# Side-chain changes in a minibinder for a Caenorhabditis DUF4440 protein

The target is a DUF4440 domain-containing protein from Caenorhabditis: MSLSNEQAESILAPLMKQYLEALNTSDWKAVENFYHVNAVMIEKGKSCMFGNQAIVDSFKGMGAEFGKYEVQISNSRYEGVGDFVNIHTDFSFVTEKQGVLSGKFVQIWQNEGGKYAILHDQFEL

The starting design is a minibinder of 79 residues: RSSRGLELAAKLPEMDFFEVMKALMRLLKEAGMSDPDVVAAVSAAVKEGKRRGEEEGLSDLEVKELMLDAVEDAVDDFQ

The two are predicted to dock like this:
């Protein structure tokens, strides 16, 4: 059963806020827990990371290239069907070493037993 | 220059560029600019500040001051 875009937003926008706060404060345990254990993160045309631990390691590794950094989102659109709720959004890495790098990402969040976790994360710069 | 701009200007010497960029983004957001316009304005300010810094041999503080000036101009133009 599909969700209206407003219903999808009401579910996922608060979770996005919590997830970004965890990421932007380097709360790596919280970030890991937002990702499904079998999650995939794709940098389009470049790389693919499998599993929530590998995804967290990738975010830690970005610190070497970026220095301190923060992720911000804008123009977010939400949709959903059944146990899945998706976000499509513009985003930026605000970075110490490389300035502002802007792109787009899509995330698919899956509800399992009343908990939403990121199953698929794909971005491009 | 606004009172918030004056407060930020006084703090620039003790802030790293990451802190400055975030403070400039907050200043634009508080002025009511949309998120895409905030990103565009800060990106332009950073790019121009770095370009002039390299060409003119400016100190880090001088580059931060240029970035603040550019953002303040963007706020003035928006309002």
């Amino acid at each position: 059963m599909s969700l209206s875009n407003e219903q999808a937003e009401s579910i996922l926008a608060p979770l996005m806020k919590q997830y970004l706060e965890a990421l932007n404060t380097s709360d790596w345990k919280a970030v890991e827990n937002f990702y499904h254990v079998n999650a995939v993160m794709i940098e389009k045309g470049k790389s693919c990371m499998f599993g929530n631990q590998a995804i967290v390691d990738s975010f830690k590794g970005m610190g070497a290239e970026f220095g301190k950094y923060e992720v911000q989102i804008s123009n977010s659109r939400y949709e959903g069907v059944g146990d899945f709720v998706n976000i499509h959004t513009d985003f930026s890495f605000v970075t110490e070493k490389q300035g502002v790098l802007s792109g787009k990402f899509v995330q698919i969040w899956q509800n399992e037993g009343g908990k939403y976790a990121i199953l698929h994360d794909q971005f491009e710069l | 220059r606004s009172s918030r701009g004056l407060e930020l200007a006084a703090k620039l010497p003790e802030m790293d560029f990451f802190e400055v960029m975030k403070a400039l983004m907050r200043l634009l957001k508080e002025a009511g600019m949309s998120d895409p316009d905030v990103v565009a304005a800060v990106s332009a300010a950073v790019k121009e500040g770095k370009r002039r810094g390299e060409e003119e041999g400016l100190s880090d503080l001088e580059v931060k001051e240029l970035m603040l000036d550019a953002v303040e101009d963007a706020v003035d133009d928006f309002q």

The site is a stretch of target strands and their adjoining loops. From the binder's second helix, Phe18, Met21 and Met25 gather around the target's hydrophobic Val94. Nearby, binder Asp16 and Lys22 form salt bridges with target Lys68 and Glu70, respectively. From the third helix, binder Asp35 rests against target Ser74.

All structures and binding changes here come from computation on predicted interfaces, with nothing measured. Each variant is compared with the parent, the best design up to that point.

## D35Q

Replacing binder Asp35 with glutamine is favored by the calculation, and this variant becomes the parent. Both side chains lie against target Ser74, but elsewhere binder Lys29 gains a hydrogen bond to target Gln72. Glutamine is neutral and reaches farther than aspartate, which may suit this polar, uncharged patch of strand.

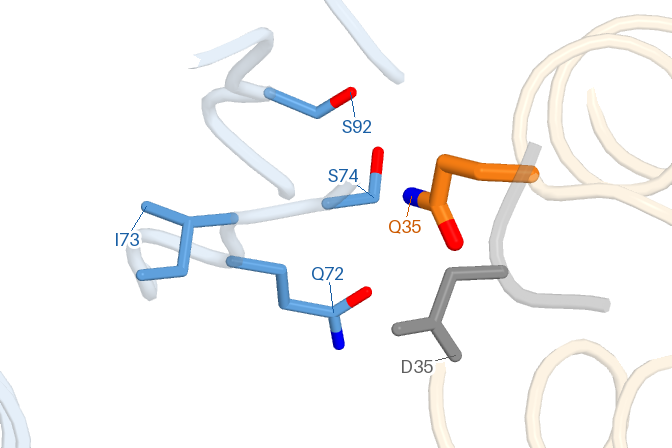
D35Q near target Gln72 and Ser74, with the old side chain in gray, the new one in orange and target residues in blue. Here and below, any dashes link polar atoms that lie close in one sampled model; the text follows the consensus of the predictions, so the two can differ.

## F18V

F18V is strongly disfavored by the calculation. In the parent, the binder's Phe18 ring spreads across target Lys68, Tyr69, Glu70, Val94 and Glu96. With valine, no reliable bound arrangement is predicted. A short, branched side chain probably cannot cover the same surface, hydrophobic though it is.

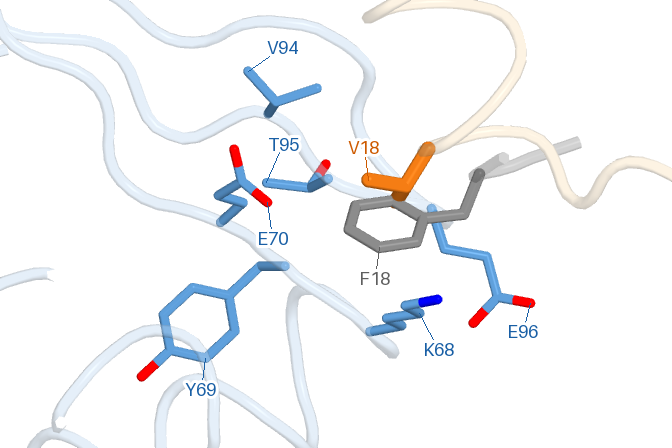
F18V beside target Lys68, Tyr69, Glu70, Val94 and Glu96.

## D16S

Serine at binder position 16 is expected to reduce affinity. The parent's aspartate sits in a loop and pairs with the positive charge of target Lys68, whereas serine finds no lasting partner. Loss of the salt bridge is the likely cost.

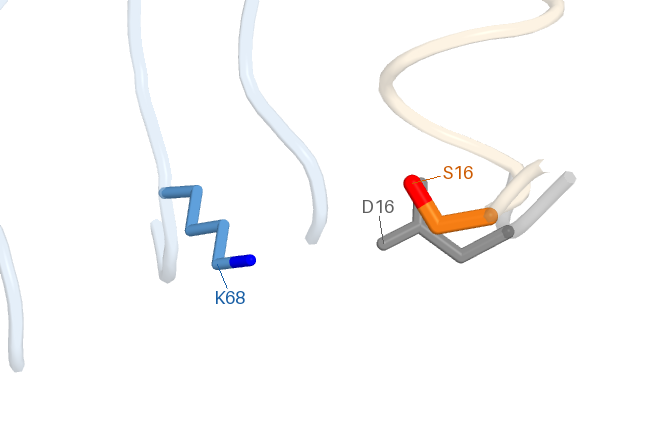
D16S and target Lys68.

## K29N

The K29N variant underperforms in silico. Binder Lys29 reaches from the second helix to hydrogen-bond with target Gln72, while asparagine holds no consistent contact. Its amide can form hydrogen bonds, so the shortfall may be one of reach.

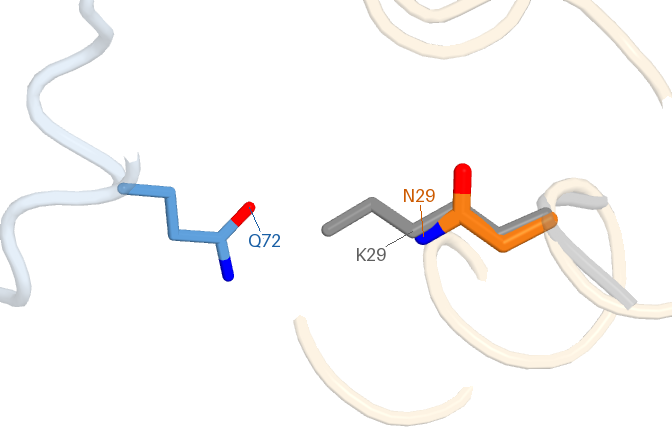
K29N and target Gln72.

## D16Q

With glutamine at position 16, the design is much less likely to bind, by the model. The binder gives up the charge that pairs with target Lys68, and the complex can no longer be predicted with confidence. Serine removes that charge too, and the contacts do not explain why glutamine fares worse.

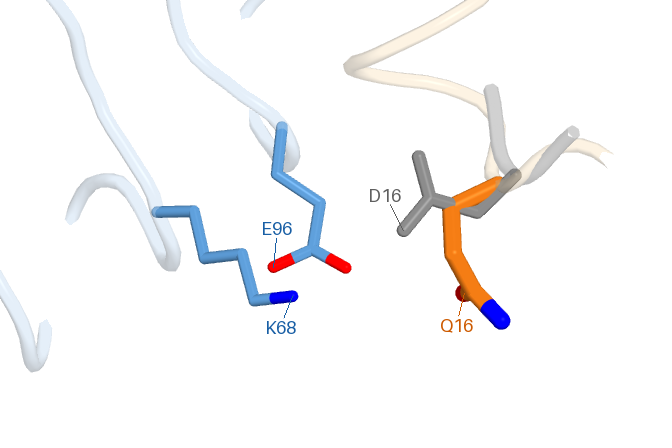
D16Q near target Lys68 and Glu96.

## Q35H

Q35H is computed to be highly unfavorable. Binder Gln35 sits against target Ser74, but the histidine variant has no dependable placement on the target. A rigid ring may fit poorly where a slimmer polar side chain can settle.

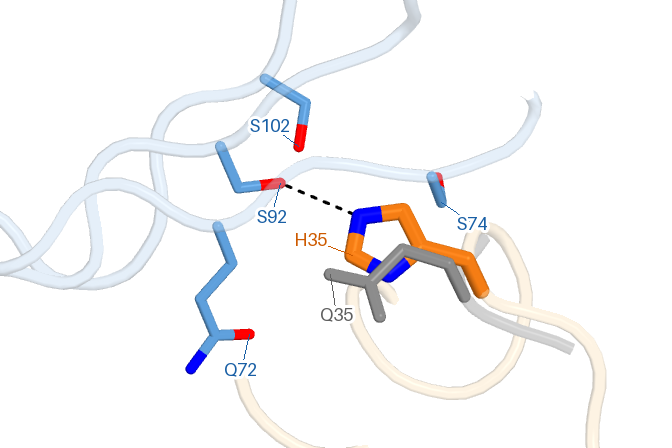
Q35H among target Gln72, Ser74, Ser92 and Ser102.

## M25S

Changing binder Met25 to serine is expected to reduce affinity sharply. Methionine extends from the second helix onto target Val94, and with serine the binding geometry becomes uncertain. A small hydroxyl side chain presumably leaves that nonpolar surface poorly covered.

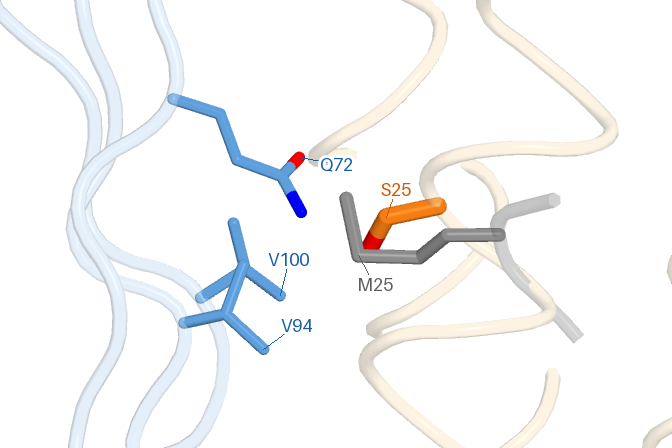
M25S near target Gln72, Val94 and Val100.

## V39Y

V39Y is disfavored by the calculation. Binder Val39, on the third helix, touches target Val100. Tyrosine keeps that contact, reaches target Ser92 and hydrogen-bonds to target Gln72. Elsewhere, binder Phe17 meets target Glu96, binder Val46 meets target Gly99, and binder Ser43 bonds to the backbone of target Val100.

Against these gains, binder Lys29 loses its bond to target Gln72, and binder Gln35 leaves target Ser74. The large ring seems to shift the interface, giving up contacts worth more than those it adds.

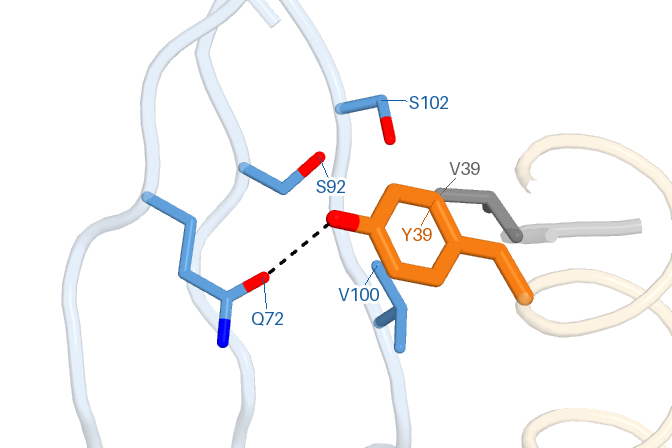
V39Y among target Gln72, Ser92, Val100 and Ser102.

## V39F

Phenylalanine at binder position 39 also underperforms in silico. It retains valine's contact with target Val100 and adds Ser92, while binder Ser43 again bonds to the Val100 backbone. The same contacts of binder Lys29 and Gln35 disappear. Since both aromatic residues do this, bulk is a likelier cause than tyrosine's hydroxyl.

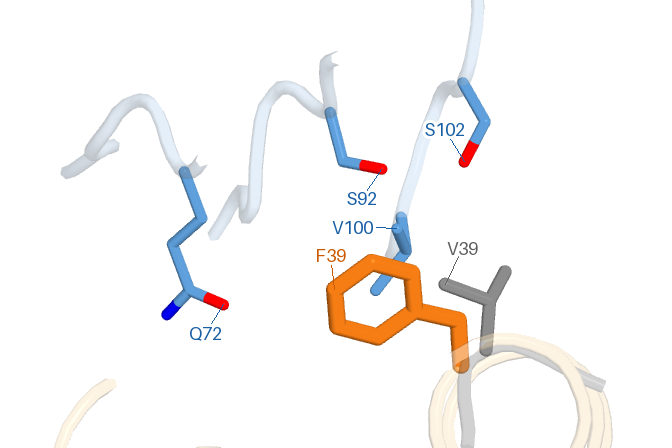
V39F among target Gln72, Ser92, Val100 and Ser102.

## F18S

The F18S mutation is computed to be very unfavorable. It removes the binder ring lying between target Tyr69, Val94 and their neighbors, and no convincing complex emerges. As with valine, the inference is that too little side chain remains to cover this patch.

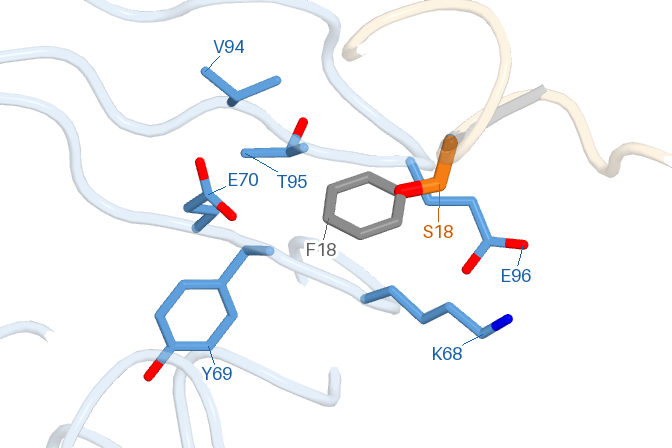
F18S, laid onto the parent's pose, beside target Lys68, Tyr69, Glu70, Val94 and Glu96.

## Q35L

Leucine at position 35 makes the design far less likely to bind, by the model. The parent's glutamine contacts target Ser74, whereas this variant cannot be placed reliably. Leucine is similar in size but branched and nonpolar. Taken with histidine, it suggests that both shape and polarity matter here.

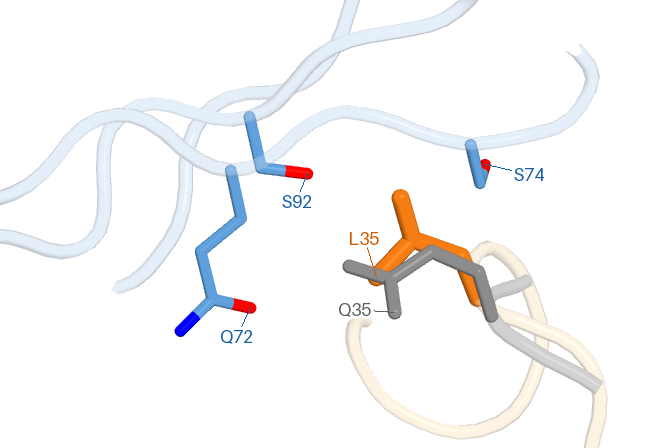
Q35L near target Gln72, Ser74 and Ser92.

## F18Q

F18Q underperforms by a wide margin in silico. Binder Phe18 spans the target surface from Lys68 and Glu70 across to Val94 and Glu96, and glutamine yields no trustworthy pose. A longer polar side chain thus does not restore what valine and serine lack, pointing to a need for the broad, flat ring.

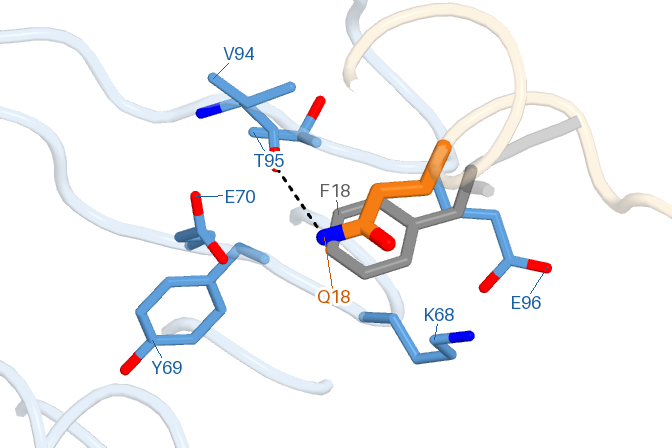
F18Q beside target Lys68, Tyr69, Glu70, Val94 and Glu96.

## K29T

Threonine at binder position 29 is expected to reduce affinity, so the parent still carries only D35Q. Lysine's hydrogen bond to target Gln72 is lost and nothing stable replaces it. Like asparagine, threonine is probably too short to cross the gap.

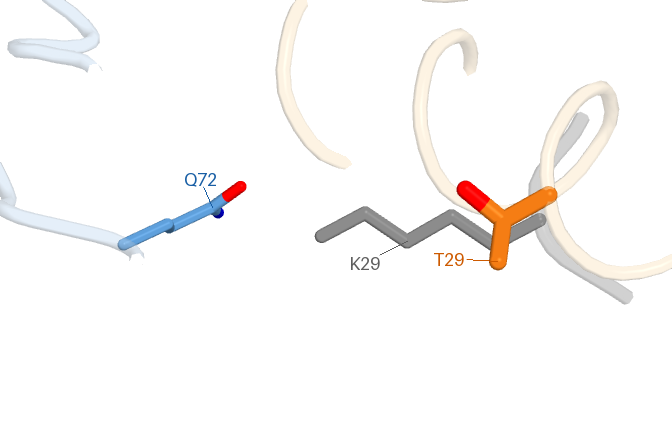
K29T and target Gln72.

## M21Q

M21Q is computed to be favorable, making D35Q+M21Q the parent. Binder Met21, on the second helix, lies against target Gly99, while glutamine instead hydrogen-bonds to the backbone of target Thr95. The side chains have similar reach, and the amide plausibly helps by satisfying an exposed backbone group where the strand runs into a loop.

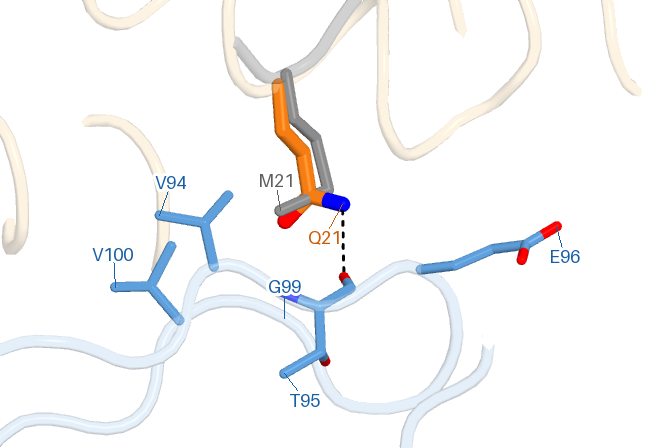
M21Q near target Val94, Thr95 and Gly99.

## P36D

Aspartate at binder position 36 is expected to enhance affinity greatly, and the parent becomes D35Q+M21Q+P36D. Proline, in the third helix, has no persistent target contact, but aspartate hydrogen-bonds to target Ser74 and Asn75. Meanwhile, contact with target Val100 passes from binder Val39 to binder Met25.

The carboxylate also comes close to the like charge of target Asp90. The new bonds appear to outweigh any repulsion, although removing proline's backbone constraint could contribute as well.

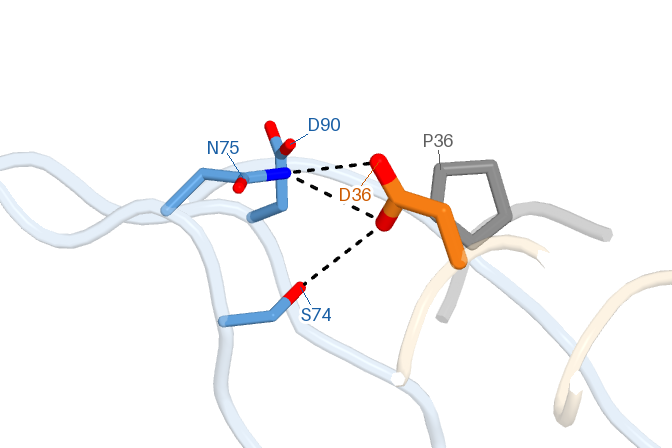
P36D near target Ser74, Asn75 and Asp90.

## V46Y

The V46Y variant outperforms the parent in silico, and the mutation is kept. Binder Val46, on the third helix, only grazes target Gly99. Tyrosine lies along target Gln98 and Gly99 and hydrogen-bonds to the backbone of target Lys97, as binder Lys50 loses its own bond to that residue's backbone. Target Lys68 also gains packing from binder Asp16 and a salt bridge with binder Glu19. The ring probably fills space beside the loop that valine leaves open.

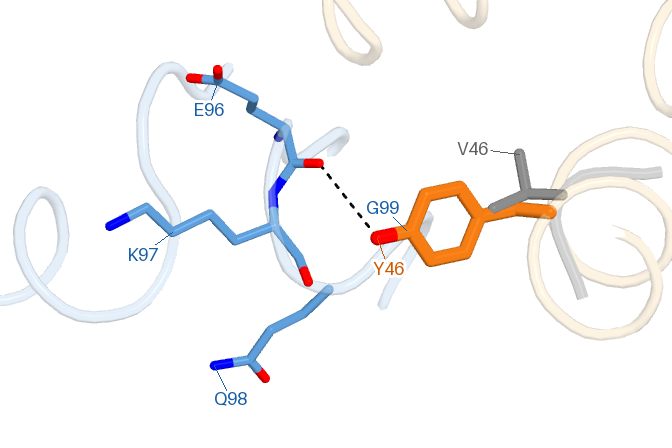
V46Y beside target Lys97, Gln98 and Gly99.

## D35Q+M21Q+P36D+V46Y

The best design overall combines these mutations and is strongly favored by the calculation over the start, with a confidently predicted interface.

Its sequence is: RSSRGLELAAKLPEMDFFEVQKALMRLLKEAGMSQDDVVAAVSAAYKEGKRRGEEEGLSDLEVKELMLDAVEDAVDDFQ

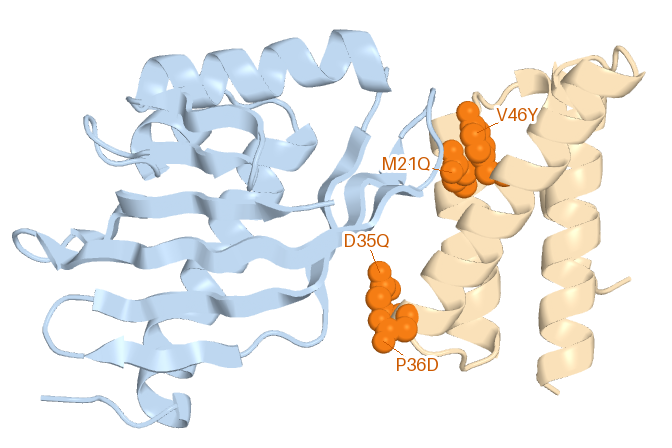
The whole final complex, with the target in pale blue, the binder in pale orange and the side chains changed by D35Q+M21Q+P36D+V46Y as orange spheres.

## What the target wants from a binder

The predictions favor a hydrophobic center over target Val94, with an aromatic ring at binder position 18 and a long nonpolar side chain at 25. Beside it they favor complementary charges: binder Asp16 and Glu19 facing target Lys68, and binder Lys22 facing target Glu70.

Around that center, the preferred side chains make hydrogen bonds. Binder Gln21 and Tyr46 reach the target backbone at Thr95 and Lys97, and binder Asp36 meets target Asn75. Position 35 favors a flexible, neutral amide, which in the final design touches target Ser74 and bonds to target Gln72. Lysine is preferred to shorter polar residues at binder position 29, though its own bond to Gln72 is absent from the final interface.

The predictions argue against removing the ring at binder position 18, putting a small polar residue at 25, neutralizing 16, placing histidine or leucine at 35, or introducing an aromatic ring at 39, even when that ring brings new contacts.